# Design review: an antibody Fv against a Pelagibacter BolA protein

The target is a BolA family transcriptional regulator from unclassified Candidatus Pelagibacter.

Target sequence: MKLEDNIKLKLEKNFSISNIKVVNNSKYHSNHKDSPNNNNSHFLIKIQNRSLSKENKLLVHRQIYSILKDEMKIIHALEIQISE

Starting Fv, with its heavy chain (HC) and light chain (LC) each numbered sequentially: VH: EVQLQESGPSLVKPSQTLSLTCSVTGDPVTNDFWSWIRKFPGNKLEYMGYIDDDDETYYHPSLKSRISITRDTSKNQYYLQLNSVTTEDTATYYCASEFSLVWGAGTTVTVSS VL: DIVLTQSPATLSVTPGDSVSLSCRASQSIGNYLHWYQQKSHESPRLLIKYADSLESGIPSRFSGSGSGTDFTLSINSVETEDFGMYFCQQFHTEPTTFGGGTKLEIK

Co-folded model of the target and the binder:
């Protein structure tokens, strides 16, 4: 299972929603042809959810980072977009 | 490999404004929340506040009347301004990222006449 | 404000000793606690995030435990480079606060 798929499933389970998008952007930020570990370095999380978009932004970000604490051992950068 | 570097004066006179710059490399300043933290003589740490990815700020209540945190996305920098300083503002000032948890090396500011 | 009380204030040990440092919160903070090491004239170094998650690049002799109000940083077999200040940070409730620190020093 790809890391972006695992991230999506963990977040959907923990927030009880089904429309989270996770995009692996690693190829646009660092592409070291001799370093396959760079394939999981940069991710974008898109959440379209009215309730979460009205929550305190710091708290929602802290929740996402807490849920993904093990995945963050691999990920170098995580961008989070929450919209209505 | 986010890196943060503080810069600014090492000596400020009482009643003046302390202005510091944090230069951020390895990540756009729009990708995290960015904080200022200071360490007093005696090793007590105080969280001063942050600026989020939409320029909204949070300030520690004890500082709210005299603190300002701003950023410049074109320079990839953010700033601390602390007005009306006293000798009690003598500290080492750190910039730090809220989620990547990287700290700058710190800059010591002495407030003295 | 959430008060973090660290104990002991100073801990004098010989390299090779194993130690435990305490951080106690004035109210429950779940697992929203980080541990840092700071040596003289250096930036704080993140050791443990979310109470028990070892940061990448930190030696495995460091470990964290606890949740709610009582948290422990353990160092198994202290090395000479481990001497310095250790502090905890809570980020559950604004304002973010820090403990007063524990100084780990050579006996």
């Amino acid at each position: 299972m790809k890391l972006e798929d695992n991230i999506k499933l963990k977040l959907e389970k923990n927030f009880s929603i089904s429309n989270i998008k996770v995009v692996n952007n690693s190829k646009y930020h660092s592409n070291h042809k001799d370093s396959p570990n760079n394939n999981n370095s940069h991710f974008l999380i898109k959440i379209q959810n009215r309730s979460l978009s009205k929550e305190n932004k710091l708290l929602v970000h802290r929740q996402i980072y807490s849920i993904l604490k093990d995945e963050m051992k691999i990920i170098h950068a995580l961008e989070i977009q929450i919209s209505e | 490999e986010v890196q943060l570097q503080e810069s600014g004066p090492s000596l400020v006179k009482p009643s003046q404004t302390l202005s510091l710059t944090c230069s951020v490399t390895g990540d756009p300043v729009t990708n995290d929340f960015w904080s200022w933290i200071r360490k007093f003589p005696g090793n007590k740490l105080e969280y001063m506040g942050y600026i989020d990815d939409d320029d909204e700020t949070y300030y520690h209540p004890s500082l709210k009347s005299r603190i300002s945190i701003t950023r410049d996305t074109s320079k990839n920098q953010y700033y601390l301004q602390l007005n009306s300083v006293t000798t009690e503002d003598t500290a080492t000032y750190y910039c730090a990222s809220e989620f990547s948890l990287v700290w700058g090396a710190g800059t010591t500011v002495t407030v003295s006449s | 404000d959430i008060v973090l009380t660290q104990s002991p204030a100073t801990l004098s040990v010989t390299p090779g000793d194993s130690v435990s440092l305490s951080c106690r919160a004035s109210q429950s903070i779940g697992n929203y606690l980080h541990w840092y090491q700071q040596k003289s004239h250096e930036s704080p170094r993140l050791l443990i995030k979310y109470a028990d998650s070892l940061e990448s690049g930190i030696p495995s002799r460091f470990s964290g435990s606890g949740s709610g109000t009582d948290f422990t940083l353990s160092i198994n077999s202290v090395e000479t480079e481990d001497f310095g200040m250790y502090f905890c940070q809570q980020f559950h409730t604004e304002p973010t606060t820090f403990g007063g620190g524990t100084k780990l020093e050579i006996k």

Every structure and binding outcome here is predicted, and none is measured.

## The heavy-chain loops and the target's helix

The first variant is HC F33G, which removes a CDR-H1 ring lying against target K57, L58 and H61. The predicted effect is highly unfavorable for binding, and the starting design remains the incumbent. No reliable pose emerges, probably because glycine has no side chain to cover this part of the helix.

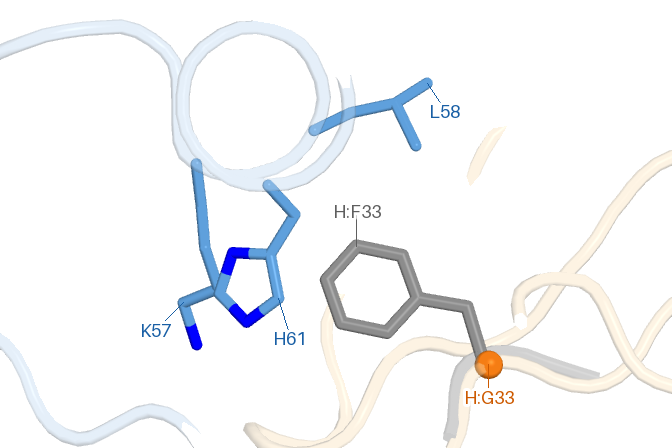
HC F33G is laid onto the earlier pose, with the old side chain gray, the new residue orange and target K57, L58 and H61 blue. Only one of the repeated predictions is pictured each time, with dashes for its possible hydrogen bonds; only those that persist from model to model count as bonds in the text.

HC F99M replaces a CDR-H3 ring that contacts target L58, H61, R62 and Y65. With this mutation, the binder is predicted to hold the target about as firmly, so the incumbent stays. Methionine reaches only target H61 and Y65, while LC N31 gains a hydrogen bond to target S66. A flexible hydrophobic side chain appears to be an adequate substitute.

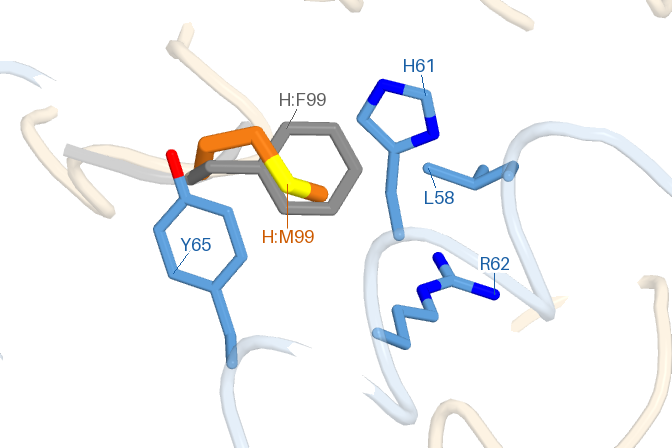
HC F99M is shown with target L58, H61, R62 and Y65.

## CDR-H1 and CDR-L2 at the rim

In HC V29Y + HC N31S + LC S53D, the old valine has no consistent contact, the asparagine grazes target L78, and the serine grazes target K69 and K73. Predicted recognition improves, and this variant becomes the incumbent.

HC Y29 rests against target Y65, M72, H76 and A77, and HC D27 gains a hydrogen bond to target H76. HC S31 contacts target E79 and hydrogen-bonds to the backbone of target I80, while LC D53 forms a salt bridge with target K73. Added burial and charge pairing could both help, but no mutation can be credited alone.

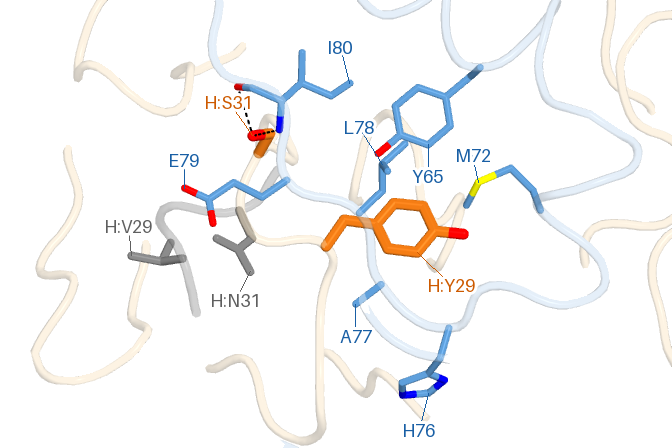
HC V29Y + HC N31S is shown near target Y65, M72 and H76 through I80, with the old binder laid onto the new pose.

## CDR-H3 around target R62

HC E98K reverses the charge of a glutamate that forms a salt bridge with target R62. Predicted affinity sinks far below the incumbent's, and the mutation is dropped. The complex cannot be placed with confidence. The likely cause is that an attraction to the arginine becomes a repulsion.

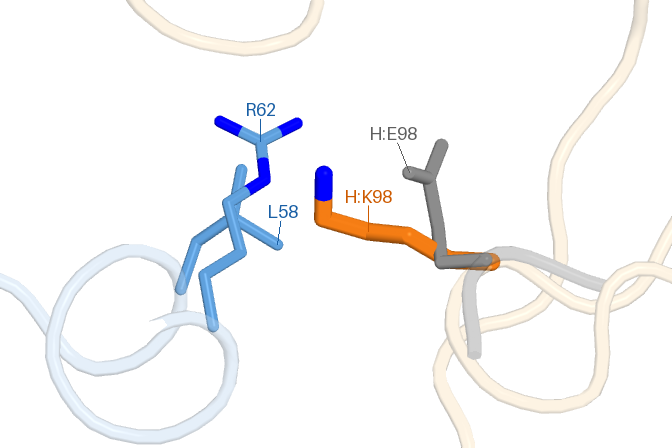
HC E98K is laid onto the earlier pose beside target L58 and R62.

HC F99Y + LC Y50I alters the ring against target L58, H61, R62 and Y65, along with a CDR-L2 tyrosine that here touches target S66. Once both are made, the modelled interaction is undermined, and neither is kept.

The pose shifts, leaving HC Y99 against target Y65 alone and LC I50 still at target S66. LC Y32 picks up target Q63, but the light chain loses its salt bridges to target K69 and K73 and the hydrogen bond from the LC F91 backbone to target R62. Either the added hydroxyl or the missing light-chain ring could be responsible.

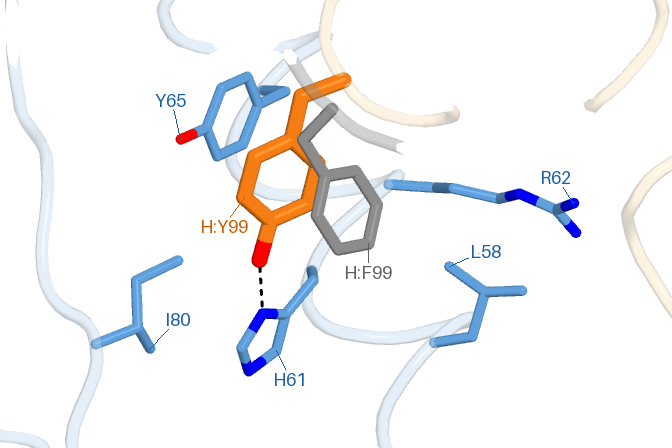
HC F99Y is shown with target L58, H61, R62, Y65 and I80.

## CDR-H1 at the target's strand

HC S31N restores the original asparagine where serine contacts target E79 and hydrogen-bonds to the backbone of target I80. If we introduce it, the prediction is tighter binding, so it joins the incumbent. Asparagine makes the same contacts, which leaves the gain unexplained. The result does suggest that serine was not the source of the earlier improvement.

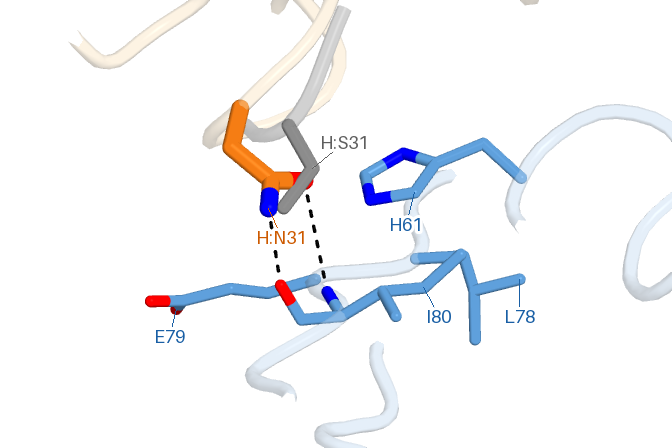
HC S31N is shown with target H61, L78, E79 and I80.

## CDR-H3 and the light-chain loops

HC F99M + LC F91V replaces the ring against target L58, H61, R62 and Y65, plus a CDR-L3 phenylalanine that lies against target R62 and hydrogen-bonds to it through the backbone. The computed effect is favorable for binding, and both mutations are carried forward.

HC M99 contacts target H61 and Y65, and LC V91 touches target R62 without the hydrogen bond. LC Y50 now bonds to that arginine's backbone, LC Y32 meets target Q63, and LC D53 takes over from LC Y50 against target K69. HC D53 loses its salt bridge to target K57, and LC E94 leaves target L58. The smaller side chains may let neighboring loops settle better. Methionine was neutral in the starting design, which hints at the valine, but valine is not tested alone.

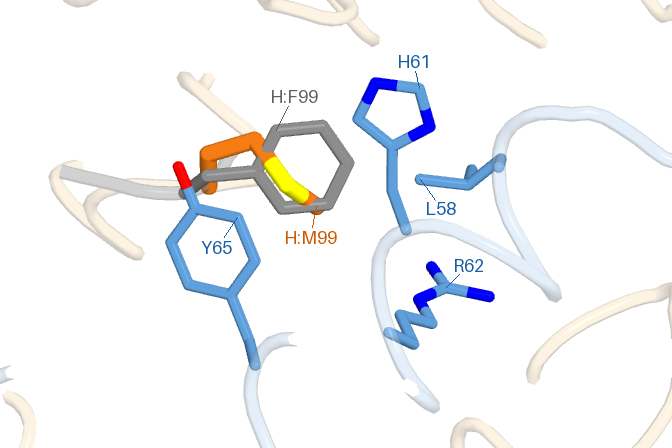
HC F99M is shown among target L58, H61, R62 and Y65.

LC A51T + LC P95V changes CDR-L2 and CDR-L3 residues with no consistent target contact. With this pair, the binder is expected to hold the target about as firmly, and the incumbent stands. Neither new residue engages the target. The salt bridge from HC D53 to target K57 returns and the LC T93 backbone bonds to target R62, without evident benefit.

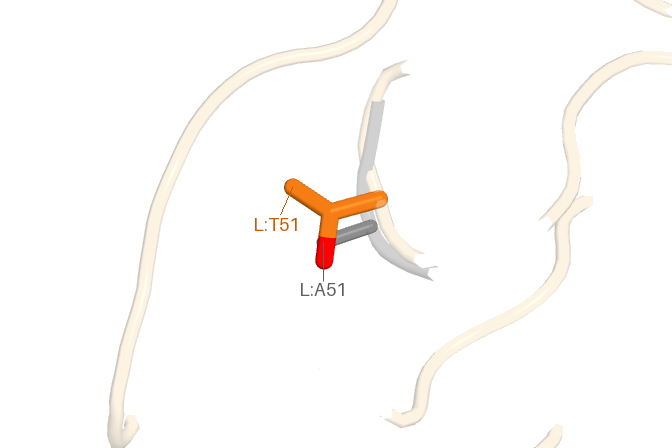
LC A51T is shown with no target residue near enough to draw.

## Hydrogen bonds and salt bridges along the strand and helix

HC N31H + LC Y50A changes residues that hydrogen-bond to the target's backbone, at I80 and R62 respectively. The asparagine also touches target E79, and the tyrosine target Y65 and S66. Predicted recognition is poorer than in the incumbent, which stays. Histidine keeps only target E79, and alanine just grazes target S66. Lost backbone bonds and lost ring packing probably account for the decline, in unknown shares.

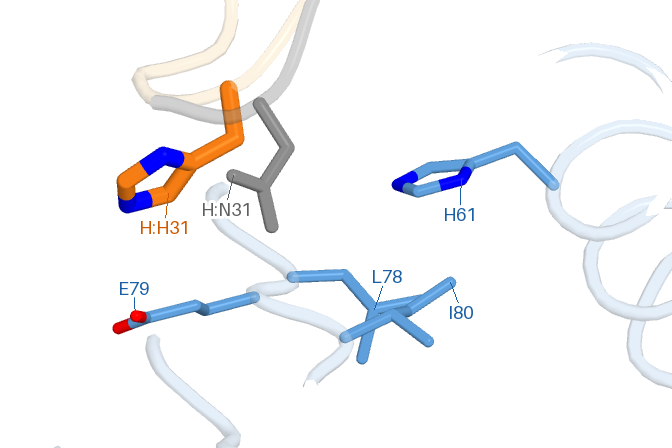
HC N31H is shown with target H61, L78, E79 and I80.

HC D52A + HC E98K replaces acidic residues paired with target K57 and R62, respectively. Computed affinity falls far below the incumbent's, and the pair is discarded. There is no dependable pose to inspect. The charge reversal was very damaging by itself, so the cost of losing the CDR-H2 aspartate remains unknown.

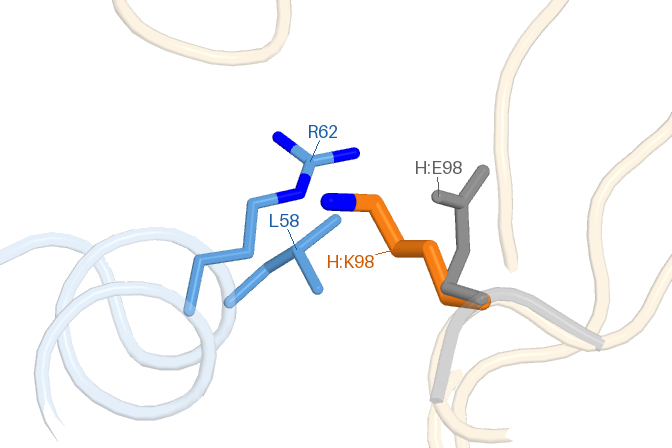
HC E98K is overlaid on the earlier pose near target L58 and R62.

## CDR-L3 and CDR-H2 near target N56 to L59

LC H92Y replaces a histidine that only brushes target L59. Once it is made, the predicted interaction is roughly preserved, and the incumbent is unchanged. Tyrosine makes equally marginal contact, so the larger ring probably buries little extra surface.

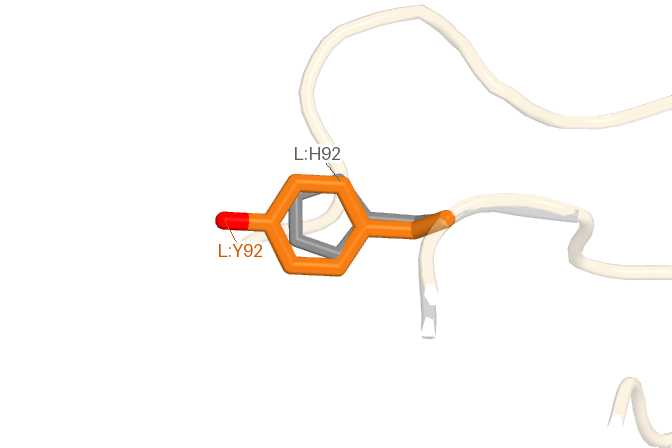
LC H92Y is shown with no target residue within drawing distance.

HC D54E + LC E94W changes an aspartate paired with target K57 and a glutamate hydrogen-bonded to target N56. If we introduce both, the prediction is looser binding, and neither is adopted.

HC E54 keeps the salt bridge, while LC W94 lies against target N56 without the hydrogen bond. The heavy chain gains contacts at target K57 and L58, but HC N31 loses its bond to target I80 and LC D53 leaves target K69. A bulky ring may suit this polar spot poorly, although the longer acid could also contribute.

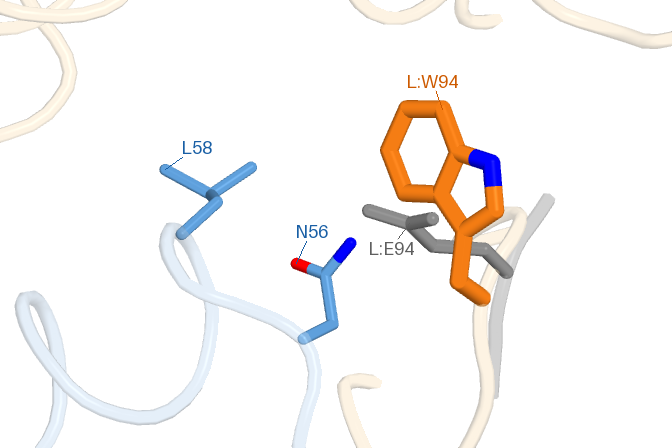
LC E94W is shown near target N56 and L58, with the old binder laid onto the new pose.

## Position 31 of each chain and peripheral loop residues

HC N31S + HC Y58T changes the asparagine at target E79 and I80 and a CDR-H2 tyrosine with no consistent contact. The predicted effect is about neutral for binding, so the incumbent remains. Serine keeps the bond to the target I80 backbone but leaves target E79, and threonine stays unengaged. HC D27 comes close to the like-charged target D34. The surviving backbone bond may explain the tolerance.

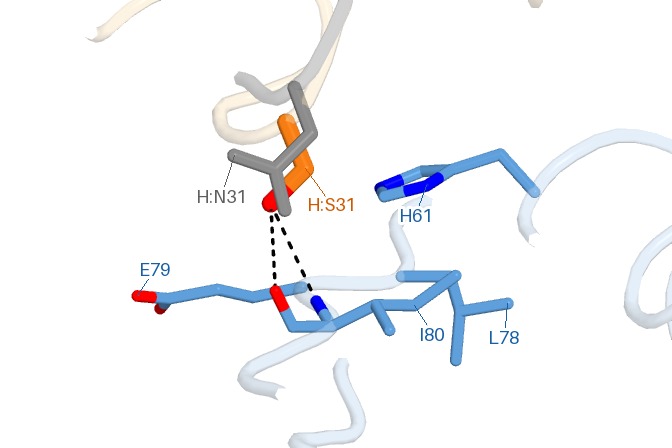
HC N31S is shown with target H61, L78, E79 and I80.

HC N31S + HC D54Y + LC N31E alters the same strand contact, a salt bridge to target K57 and a CDR-L1 hydrogen bond to target S66. With these mutations, the modelled binder holds on about as firmly, and none is retained. HC S31 keeps its bond to target I80 and adds a backbone-to-backbone bond with target L78. HC Y54 merely skims target K57, while LC E31 still bonds to target S66. Neighboring CDR-H2 acids may make the lost salt bridge dispensable.

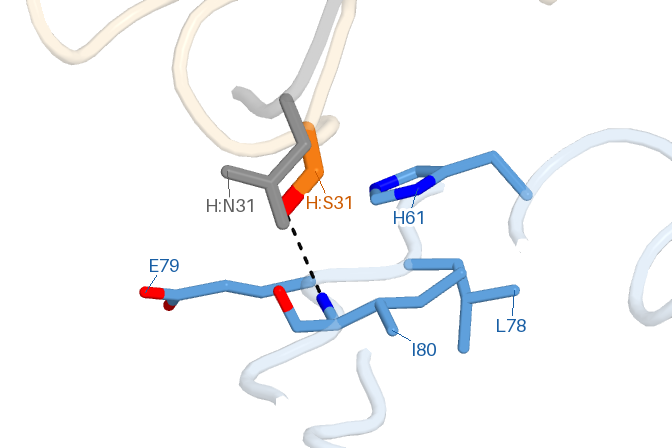
HC N31S is shown beside target H61, L78, E79 and I80.

LC N31E + LC H92Y replaces the asparagine bonded to target S66 and the histidine brushing target L59. Predicted recognition is about equal to that of the incumbent, which stays. Glutamate now forms a salt bridge with target K69, and tyrosine still hardly reaches target L59. Trading one polar contact for another probably yields little.

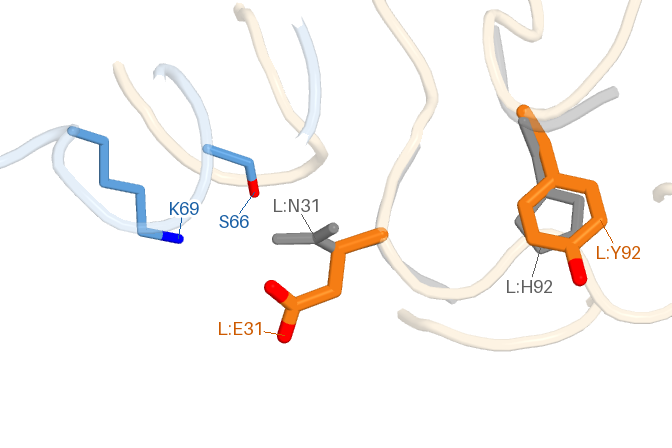
LC N31E + LC H92Y is shown with target S66 and K69.

HC N31S + LC L33F + LC A51T changes the asparagine at target E79 and I80, plus light-chain residues without consistent contacts. Expected affinity stays roughly level, and the incumbent is kept. Serine again holds the backbone of target I80, and neither light-chain replacement engages. Asparagine's earlier advantage does not show in these combinations, so it may depend on context.

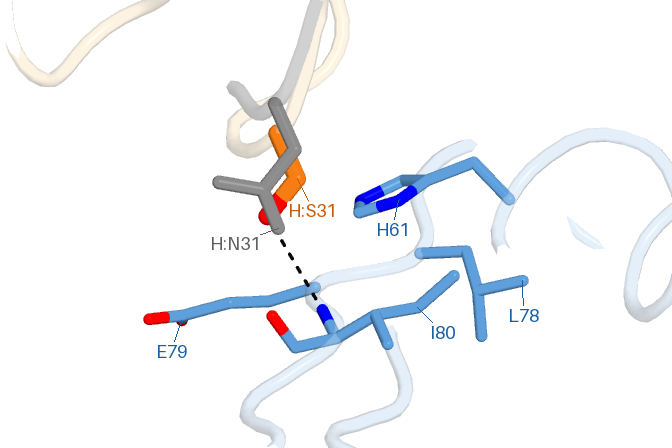
HC N31S is shown facing target H61, L78, E79 and I80.

## Tyrosines and glutamates along the helix

HC Y50N + HC E56I + LC Y50Q replaces a tyrosine against target L58, a glutamate paired with target K57, and the tyrosine engaging target R62, Y65 and S66. Once these are made, the predicted interaction is severely undermined, and the variant is dropped. HC N50 scarcely reaches target L58, HC I56 has no consistent contact, and LC Q50 keeps only target S66. Losing packing and polar contacts on both chains is the likely cause, though the individual costs cannot be separated.

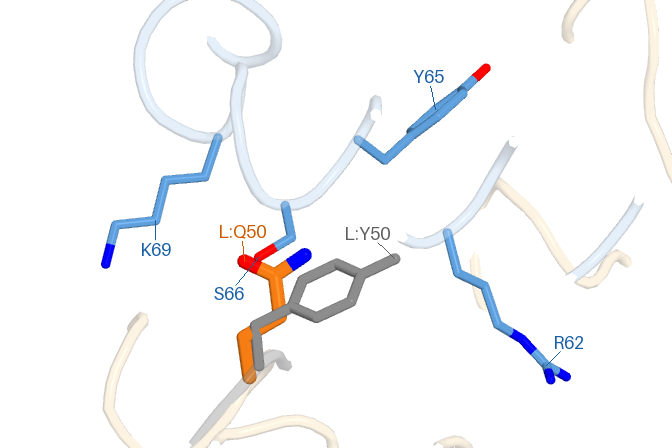
LC Y50Q is shown with target R62, Y65, S66 and K69.

LC Y32T + LC E94L removes a ring against target R62, Q63 and S66 and the glutamate bonded to target N56. If we introduce the pair, the prediction is roughly steady binding, and the incumbent stands. Threonine disengages, while leucine finds target L59. LC T96 gains a hydrogen bond to target R62 as LC Y50 loses its own, and LC Y50 replaces LC D53 against target K69. These exchanges may offset one another.

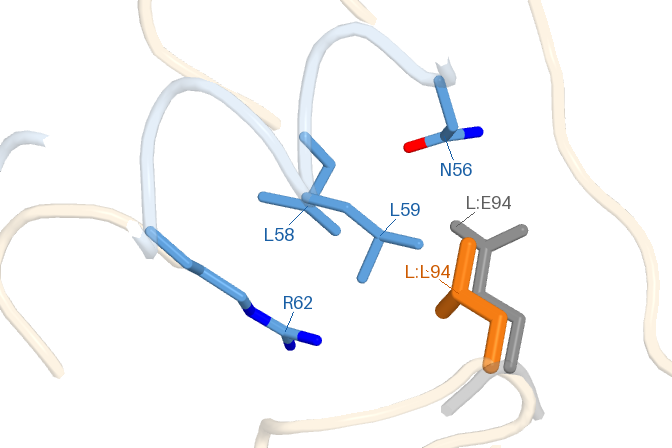
LC E94L is shown with target N56, L58, L59 and R62.

## The whole interface

The best design carries HC V29Y + HC F99M + LC S53D + LC F91V, with HC N31 back as it began. It is predicted to bind far better than the starting Fv, and its interface is modelled with confidence.

Final design: VH: EVQLQESGPSLVKPSQTLSLTCSVTGDPYTNDFWSWIRKFPGNKLEYMGYIDDDDETYYHPSLKSRISITRDTSKNQYYLQLNSVTTEDTATYYCASEMSLVWGAGTTVTVSS VL: DIVLTQSPATLSVTPGDSVSLSCRASQSIGNYLHWYQQKSHESPRLLIKYADDLESGIPSRFSGSGSGTDFTLSINSVETEDFGMYFCQQVHTEPTTFGGGTKLEIK

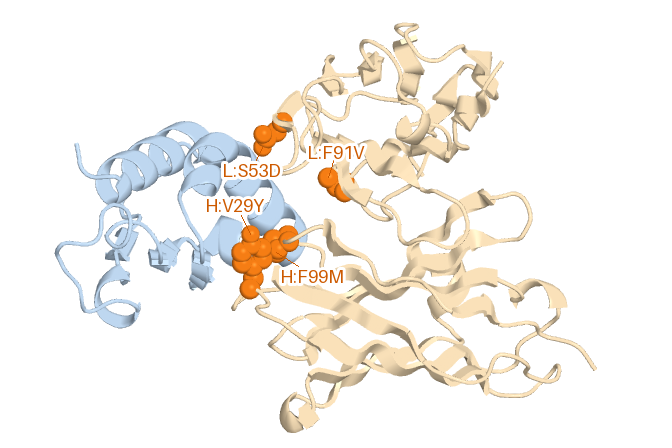
The final complex shows the target in pale blue, the binder in pale orange and side chains that differ from the start as orange spheres.

The predictions favor acidic side chains facing the target's basic helical surface. HC E98 opposite target R62 is the clearest case. HC D52, D54 and E56 surround target K57, apparently with some redundancy, while LC D52 and D53 pair with target K69 and K73.

Between the charges, they favor hydrophobic cover: a ring at HC 33 over target K57, L58 and H61, and methionine or phenylalanine at HC 99 against target H61 and Y65. Tyrosines at HC 50 and LC 50 look worth keeping, as does valine at LC 91, though that evidence comes from combined mutations. HC Y29 is less certain, since its early contacts are not among those of the final interface.

At the strand, they favor asparagine at HC 31 bonding to the backbone of target I80, with serine often tolerated. Changes at LC 31, 32, 33, 51, 92 and 95 make little predicted difference in the variants tried.

The predictions argue most firmly against lysine at HC 98 and glycine at HC 33. More tentatively, they disfavor replacing LC Y50, giving up the bond to target I80, or placing tryptophan beside target N56.